# A nanobody for bS6 from Candidatus Glassbacteria: interface notes

Near the end of the target's chain sits a lone glutamate on which three positively charged side chains of the starting binder converge. It is the most distinctive residue of the site. Around it lie a tryptophan on a strand, a greasy pocket beside a loop tyrosine, and an exposed methionine on a neighbouring strand. The target is the small ribosomal subunit protein bS6, and the binder is a nanobody, a single antibody domain that makes contact mainly through three loops, CDR1, CDR2 and CDR3.

Every structure and every binding outcome on this page is computed by a prediction model, not measured. Whether any of these designs really binds is unknown.

Target sequence: MKKYEIVLLLDPTIGDSDIEAAFESVLEILRGQGTEIIQSETLDWGKRKLAYPVKKKETAYYRIFRFNAKTQVIGEIERRLRIDERVLRSMIVLYDPDAEKPIKPAEAKE

Starting binder sequence: DVQLQESGGGLVQAGGSLRLSCAASGSFENFIKVGWWRQAPGKEREFVARISIDGEIKLADSVKGRFTISIDSAENTLALQMNRLKPEDTAVYYCFAFFFEQYWGQGTQVTVSS

The predicted pose of the binder on its target:
Amino acid sequence: MKKYEIVLLLDPTIGDSDIEAAFESVLEILRGQGTEIIQSETLDWGKRKLAYPVKKKETAYYRIFRFNAKTQVIGEIERRLRIDERVLRSMIVLYDPDAEKPIKPAEAKE
Amino acid sequence: DVQLQESGGGLVQAGGSLRLSCAASGSFENFIKVGWWRQAPGKEREFVARISIDGEIKLADSVKGRFTISIDSAENTLALQMNRLKPEDTAVYYCFAFFFEQYWGQGTQVTVSS
Repeated sequence: MKKYEIVLLLDPTIGDSDIEAAFESVLEILRGQGTEIIQSETLDWGKRKLAYPVKKKETAYYRIFRFNAKTQVIGEIERRLRIDERVLRSMIVLYDPDAEKPIKPAEAKE
Repeated sequence: DVQLQESGGGLVQAGGSLRLSCAASGSFENFIKVGWWRQAPGKEREFVARISIDGEIKLADSVKGRFTISIDSAENTLALQMNRLKPEDTAVYYCFAFFFEQYWGQGTQVTVSS
């Protein structure tokens, strides 16, 4: 079991009245893989402008979750999120509280 | 695709100040993280300062009290105000932004002479 963080962007057309149910449905994807959601560390950033358009959308619902999971289930979680029409974008990384000291500035390539 | 360009580097005497700026093709307030890293010759790139999308600021211990990071929303620039500069602050300073991918500028040289 390792601790992970997910940044989750949901489609802005879902609407404020439906968004909590939509996030809960997406969380069930994680729970279906035996993950343990850390509710006390959930960050709700609301509906916000994107830094650049994603799938032609200029806003999204932002939420950050932290969860415990076995490494082997992360790939399946990512696959299921990729095909979910509510999900504009997601990214799962290992949670590292010292992340502001990375040694590898990855993906700075032309 | 996000492009970042630093400016404001140069040569300054110890105890002096410089203000670095970074321009971006995307909106700085809407990146998950934006910030500054630096690399001295022969050393690994190290964290200097960042602003998270929720407004939280973090500074490296070595620059706390001397450096200030801010976003100018009207100009869409990320700034690093560097005061009481020391020779050990000499480095190439890189603008950094994160939105599902990492984006780096080409760097601006800061040289602090004793």

Numbering is sequential along each chain shown, so binder positions don't follow an antibody numbering scheme.

The glutamate is the target's E100. In the starting design the binder's K33, R50 and K58 all form salt bridges with it. The binder's I53 and D54 pack on the target's W45. From CDR3, the binder's F99 fills the pocket formed by L9, L50, A51, Y52 and Y62, while F98 and F100 lie against M91. Each candidate below changes one or two residues of the working design, meaning the best design so far.

## CDR2, between E100 and W45

The first candidate combines I53L and K58R, both in CDR2. If the binder undergoes these two substitutions, its complex with the target is predicted to form more readily. At position 53, leucine keeps the contacts isoleucine had with the target's W45, R48 and Y62. At position 58, arginine keeps the salt bridge with E100, and its side chain adds a hydrogen bond to the backbone of P97. That extra bond may help, but the two changes come together and neither can claim the gain. Both are carried forward.

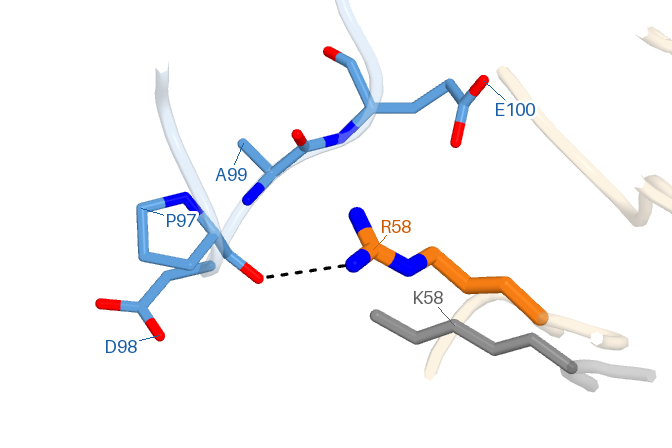
K58R in close-up, with the old side chain in gray, the new one in orange and the target's P97, D98, A99 and E100 in blue. Dashes in these pictures mark polar contacts in a single prediction; only those that persist from model to model count as bonds in the text.

The next substitution is D54F, at the neighbouring CDR2 position. What happens to predicted binding with D54F is that it goes down, and by a large margin. The binder's D54 packs on W45 alone, whereas F54 spreads over the target's E41, T42, L43, I64 and R66. More contact does not mean a better prediction here. The binder's N30, in CDR1, loses its packing on K49, L50 and A51, so the bulky ring may be paying for its own contacts with those of a neighbour. The working design keeps D54.

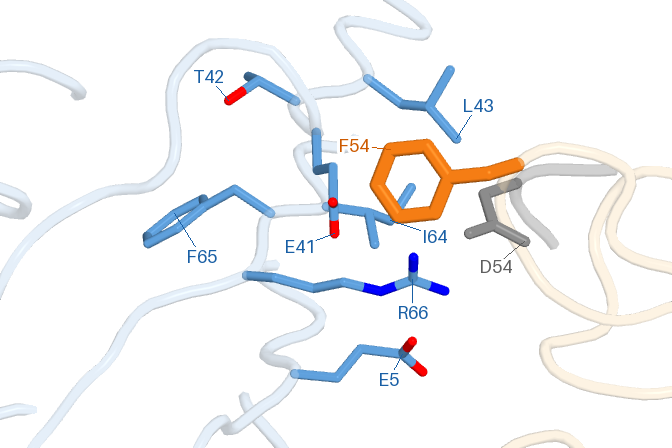
D54F in close-up, with the old binder laid onto the new pose and the target's E41, L43, I64 and R66 among the residues drawn.

## CDR3 and the loop tyrosine Y52

Y103G is a substitution near the end of CDR3. The variant is built from the working design, and toward the target it is predicted to be much the weaker binder. The binder's Y103 packs on the target's Y52 and shares a hydrogen bond with it, while G103 has no side chain and makes no steady contact. The lost contact is one possible reason. Another is that glycine loosens the backbone of the loop that must hold its neighbours in place. Y103 stays.

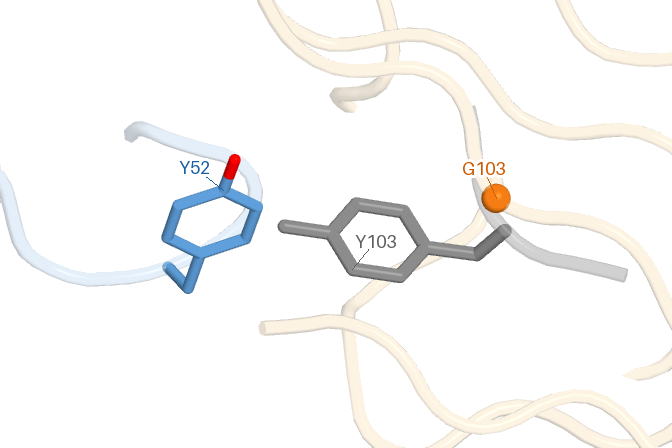
Y103G in close-up, beside the target's Y52.

Y103H tests the same position with a smaller, polar ring. Predicted binding by the Y103H variant resembles that of the working design. H103 only grazes the target's Y52, and the hydrogen bond is gone, yet the prediction hardly moves. Contact with Y52 therefore seems to be a poor guide to what this position does. Keeping some side chain in the loop may matter more than what it touches. The working design is unchanged.

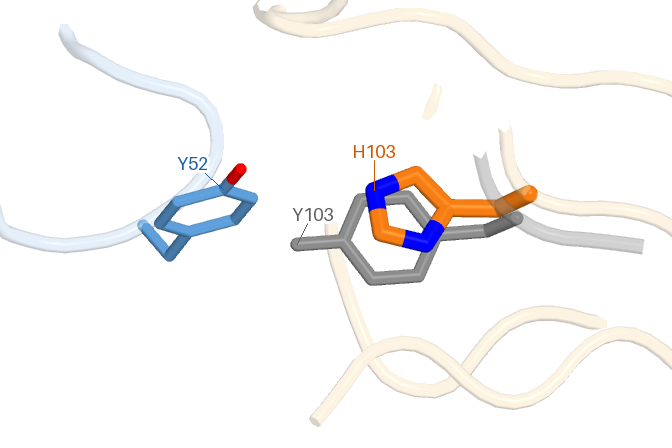
Y103H in close-up, beside the target's Y52.

The following candidate pairs F96M with F99Y, both in CDR3. With these two present, the binder's hold on the target is predicted to loosen greatly. Position 96 makes no steady contact before or after. At 99, the phenylalanine packs on the target's L9, L50, A51, Y52 and V54, and its backbone hydrogen-bonds to Y52. The tyrosine keeps L50, A51 and Y52 and gains packing and a hydrogen bond with Y62, but loses L9, V54 and the backbone bond. A polar hydroxyl may suit this mostly greasy pocket poorly, though F96M's share cannot be separated out. Neither change is kept.

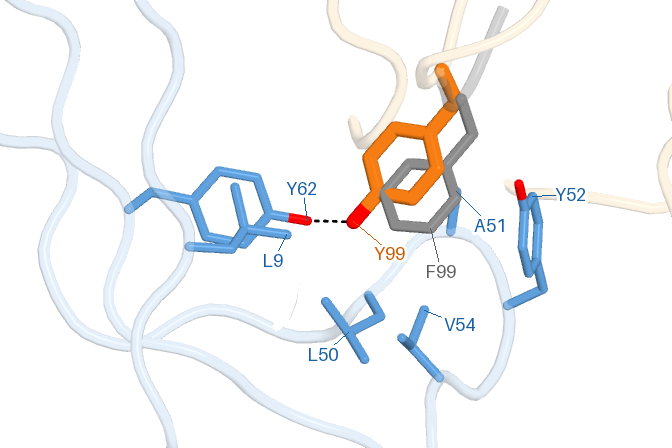
F99Y in close-up, in the pocket lined by the target's L9, L50, A51, Y52, V54 and Y62.

## The W45 surface and the M91 strand

L53F and F98R come together in the next candidate, one in CDR2 and one in CDR3. Seemingly, this variant's predicted affinity for the target is far lower than that of the working design. Before the change, the binder's L53 packs on W45, R48 and Y62, and F98 packs on M91. Afterwards the model does not place either new side chain reliably, so there are no new contacts to interpret. A charged arginine facing the greasy M91 is a plausible problem, but the larger ring at 53 could contribute too. The working design stays as it was.

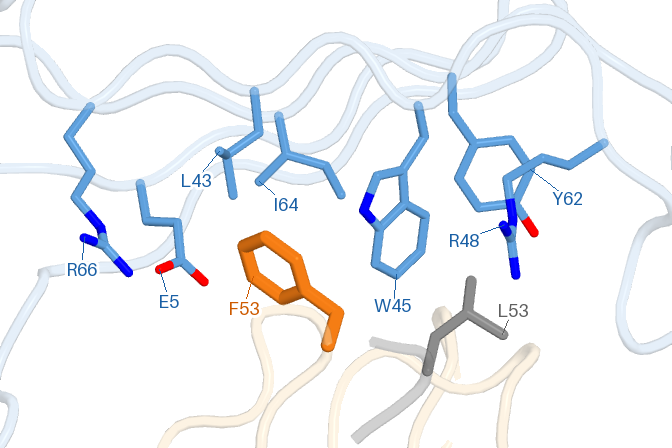
L53F in close-up, with the target's W45, R48 and Y62 among the residues drawn.

Another pair joins R50T in CDR2 to F98Y in CDR3. If the binder undergoes both, its complex with the target is predicted to form far less readily. The binder's R50 packs on the target's E100 and forms a salt bridge with it, while the short, uncharged T50 reaches nothing. Y98 keeps M91 and adds I103, and the binder's F99 gains Y62. Losing a positive charge opposite E100 is a likely cost, but this pair cannot show how much of the drop belongs to it. Both substitutions are dropped.

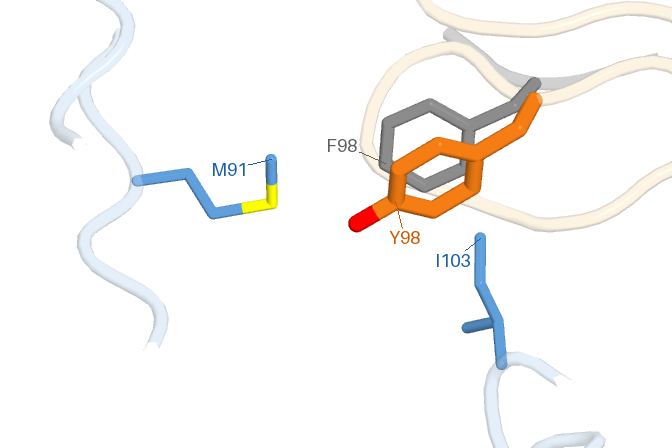
F98Y in close-up, as modelled alongside R50T, with the target's M91 and I103.

L53P and Y103N form the next candidate. What happens to predicted binding with this pair is that it goes down, plainly though not drastically. P53 holds on to the target's W45 but loses R48 and Y62, and N103 no longer makes steady contact with Y52. The whole pose shifts: the binder's E101 gains a hydrogen bond to Y52, while V2 loses its packing there and R58 loses its salt bridge with E100. Proline is smaller and stiffer than leucine, which may explain its poorer cover of this surface. With two edits and a moved pose, the blame stays shared, and the working design keeps L53 and Y103.

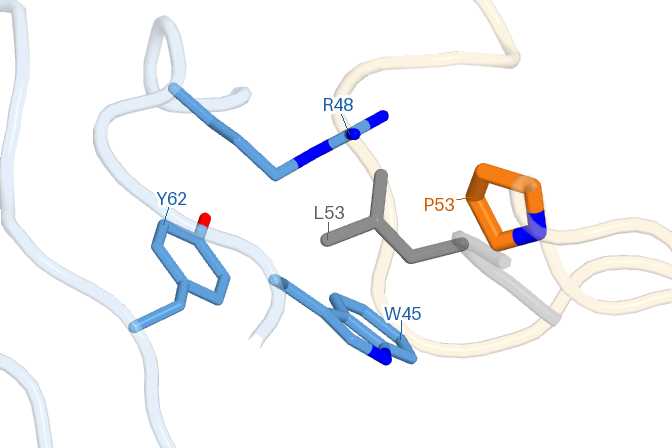
L53P in close-up, with the target's W45, R48 and Y62.

F98Y now appears alone. The variant is built from the working design, and toward the target it is predicted to be far the weaker binder. Both the old phenylalanine and the new tyrosine pack on the target's M91, so the contacts do not explain the drop. An added hydroxyl beside a greasy methionine may be unwelcome. This result also bears on the earlier pair with R50T: F98Y is enough for a large predicted loss by itself, which leaves the cost of R50T open. F98 stays.

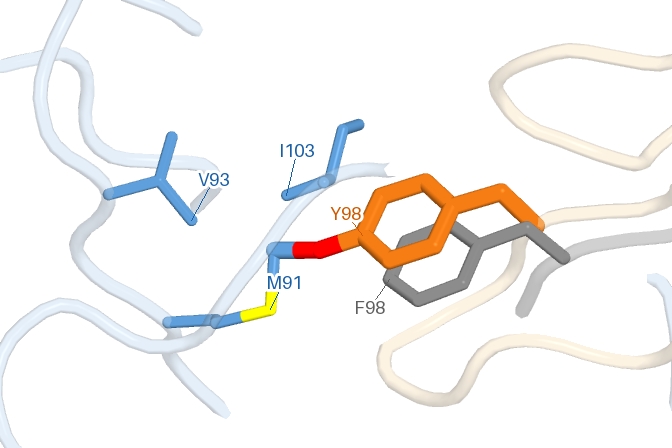
F98Y as a single substitution, with the target's M91, V93 and I103.

## CDR2 along the W45 strand

S52R swaps a small CDR2 residue for a long, charged one. Predicted binding by the S52R variant surpasses that of the working design. The binder's S52 touches nothing steadily, while R52 packs on the target's W45, and this new contact may be what helps. There are costs as well: R52 sits close to the target's R66, a like charge, and the binder's V2 and F99 lose their contacts with Y52 and L9 respectively. The explanation is therefore tentative. R52 joins the working design.

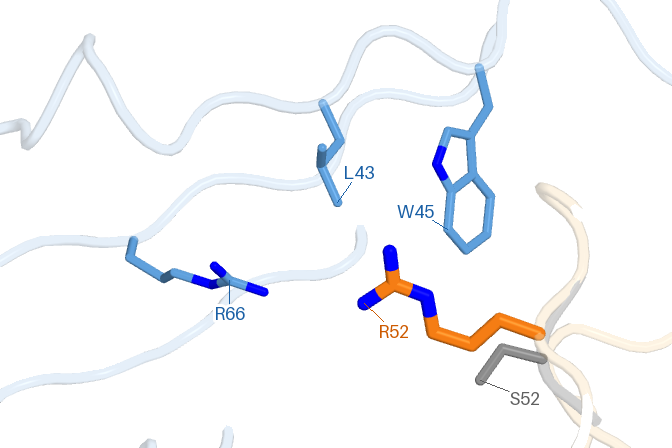
S52R in close-up, with the target's L43, W45 and R66.

L53M replaces a branched greasy side chain with a straight one. With L53M present, the binder's hold on the target is predicted to tighten. M53 packs on the same three target residues as L53 did, W45, R48 and Y62, so its own contacts do not account for the gain. Nearby, the binder's F99 picks up L9 and Y62 and gives up V54. A slimmer, more flexible side chain may let the neighbouring loop settle better. M53 is carried forward, alongside R52 and R58.

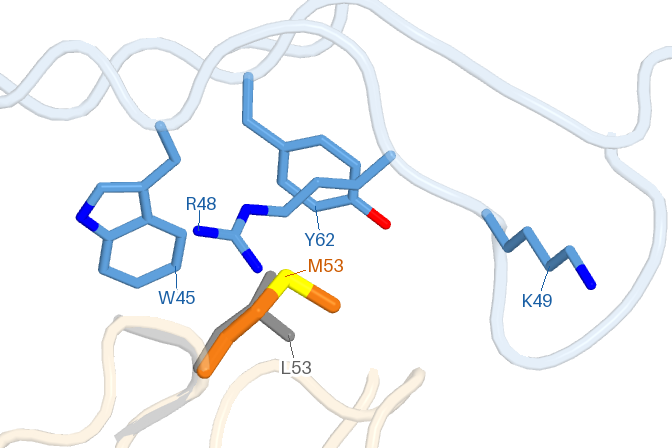
L53M in close-up, with the target's W45, R48, K49 and Y62.

D54F returns, now in the company of R52 and M53. Seemingly, its predicted affinity for the target is far lower than that of the working design. Here the binder's D54 both packs on W45 and hydrogen-bonds to it. F54 packs on the target's L43, D44, W45 and I64, and the binder's R52 gains a salt bridge with E5. In exchange, N30 loses its backbone-to-backbone hydrogen bond with A51, and I32 and R52 let go of W45. As before, the ring's added contacts may come at the expense of its neighbours. D54 stays.

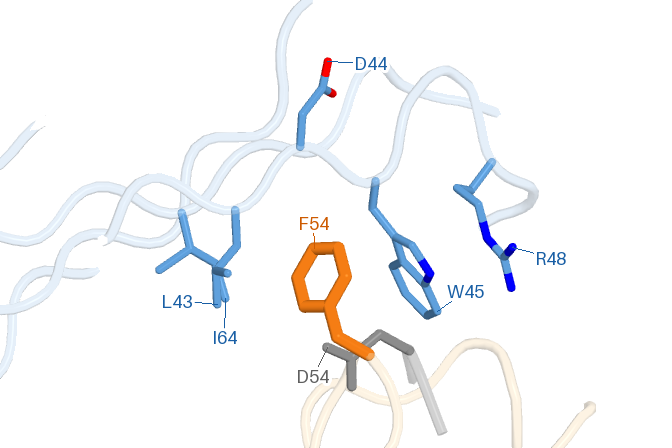
D54F in the updated background, with the target's L43, D44, W45, R48 and I64.

## The greasy pocket and the I103 edge

F99M trades an aromatic ring for a flexible greasy chain. If the binder undergoes F99M, its complex with the target is predicted to form far less readily. The binder's F99 packs on L9, L50, A51, Y52 and Y62, with a backbone hydrogen bond to Y52. The model finds no trustworthy placement for M99. Greasiness alone therefore seems not to be enough, and the pocket may need the flat bulk of a ring. F99 stays.

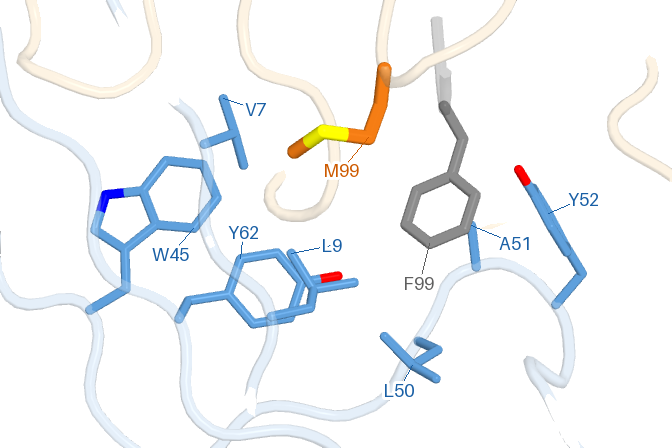
F99M in close-up, with the target's L9, L50, A51, Y52 and Y62 among the residues drawn.

Q102E puts a negative charge at the edge of CDR3. What happens to predicted binding with Q102E is that it stays put. The binder's Q102 packs on the target's I103, and E102 scarcely makes contact with it. The old contact seems to contribute little, and the new charge gains no partner. The working design keeps Q102.

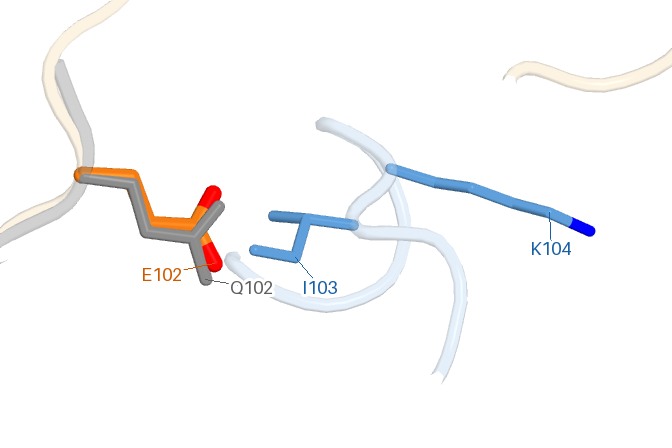
Q102E in close-up, with the target's I103 and K104.

F99R sends a long, charged side chain toward the pocket. The variant is built from the working design, and toward the target it is predicted to be far the weaker binder. The contacts of F99 with L9, L50, A51, Y52 and Y62 have no dependable replacement, because the model is unsure where R99 goes. A positive charge is probably a poor match for such a greasy lining. F99 remains.

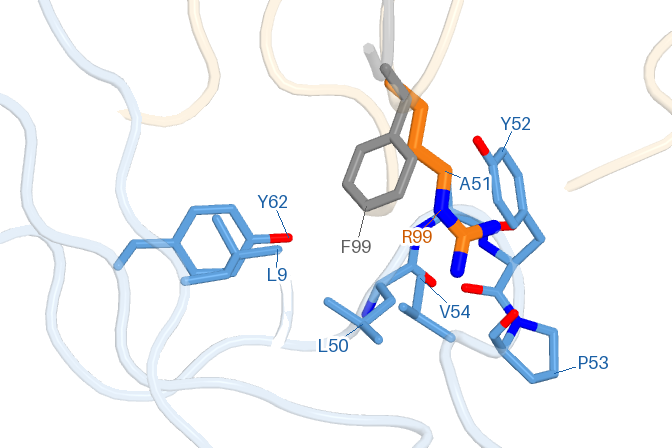
F99R laid onto the earlier design's pose, with the target's L9, L50, A51, Y52 and Y62 among the residues drawn.

## CDR1 and the outer contacts

I32Y is a substitution in CDR1. Predicted binding by the I32Y variant trails that of the working design by a wide margin. The binder's I32 packs on the target's W45. Y32 leaves it for E5, V7 and M91, with a hydrogen bond to E5, and the binder's F100 loses its packing on V7. The larger side chain may be crowding F100 on that shared surface. I32 stays.

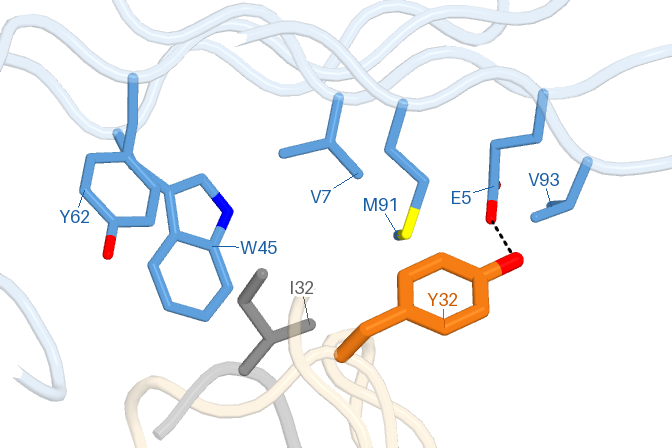
I32Y in close-up, with the target's E5, V7, W45 and M91 among the residues drawn.

Y103F removes only a hydroxyl. With Y103F present, the binder's hold on the target is predicted to stay about the same. In the current working design Y103 makes only marginal contact with the target's Y52, and F103 packs on it more firmly, without a clear predicted benefit. The hydroxyl seems dispensable here. Y103 is kept.

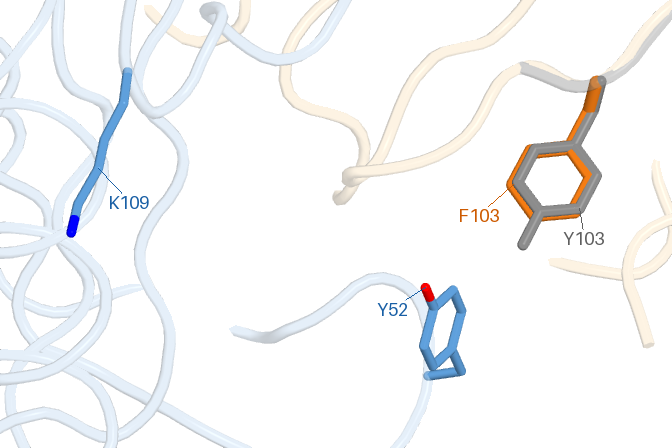
Y103F in close-up, with the target's Y52 and K109.

R52S puts the original serine back beside M53. Seemingly, its predicted affinity for the target is the same as that of the working design. R52 packs on W45 close to the like-charged R66, while S52 makes no steady contact. The two effects of arginine may roughly cancel. Its earlier predicted benefit, seen beside L53, does not show beside M53, and the contacts do not say why. R52 is retained.

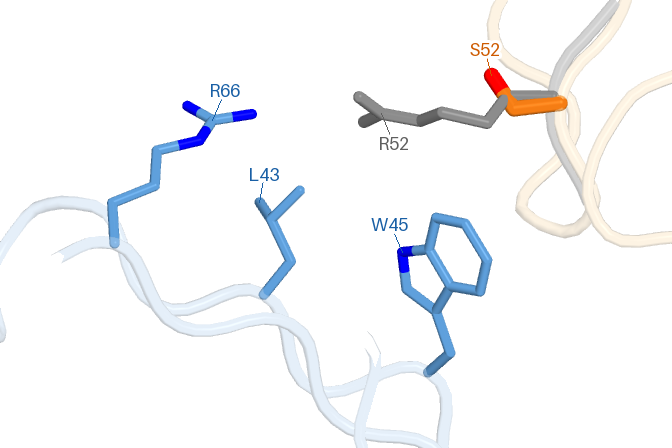
R52S in close-up, with the target's L43, W45 and R66.

## The final design and what this target wants

The best design overall carries S52R, I53M and K58R relative to the start, and its predicted binding is far better than the starting design's.

Final binder sequence: DVQLQESGGGLVQAGGSLRLSCAASGSFENFIKVGWWRQAPGKEREFVARIRMDGEIRLADSVKGRFTISIDSAENTLALQMNRLKPEDTAVYYCFAFFFEQYWGQGTQVTVSS

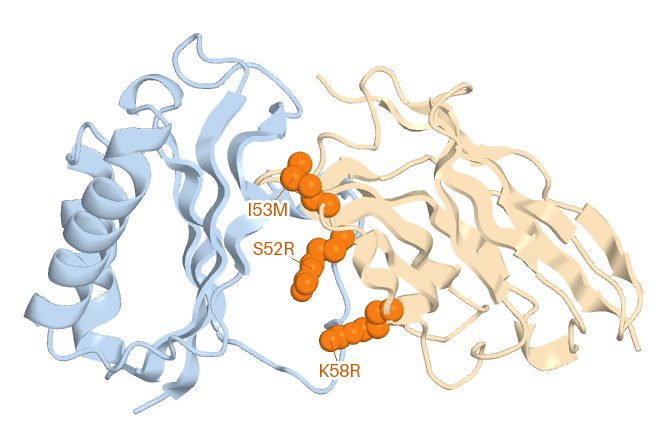
The whole final complex, with the target in pale blue, the binder in pale orange and the side chains that differ from the start as orange spheres.

The predictions favor a binder whose CDR3 brings aromatic, purely greasy side chains to the target. Position 99 carries much of the interface: it wants phenylalanine in the pocket of L9, L50, A51, Y52 and Y62. Methionine and arginine each do far worse there, and tyrosine does too, though only alongside F96M. Position 98 wants phenylalanine against M91, and even one added hydroxyl is predicted to be costly. F100, which packs on V7, L9, R89, S90 and M91, looks important but is untested.

On the W45, R48 and Y62 surface, position 53 favors a slim, flexible greasy side chain, with methionine predicted better than leucine. Phenylalanine and proline there appear only in losing pairs, so the case against them is weaker. Position 54 should stay aspartate rather than phenylalanine, and position 32 isoleucine rather than tyrosine. In both places a large ring gains contacts but disturbs its neighbours.

E100 calls for positive charge, supplied by the binder's K33, R50 and R58. Arginine at 58 sits in a winning pair and threonine at 50 in a losing one, so both lessons are reasonable but not isolated. Other positions are more forgiving. Position 103 accepts tyrosine, histidine or phenylalanine but not glycine, position 102 tolerates glutamine or glutamate, and arginine at 52 is helpful or neutral depending on its neighbour. The broadest caution is that a longer list of contacts is not by itself a sign of a better predicted binder.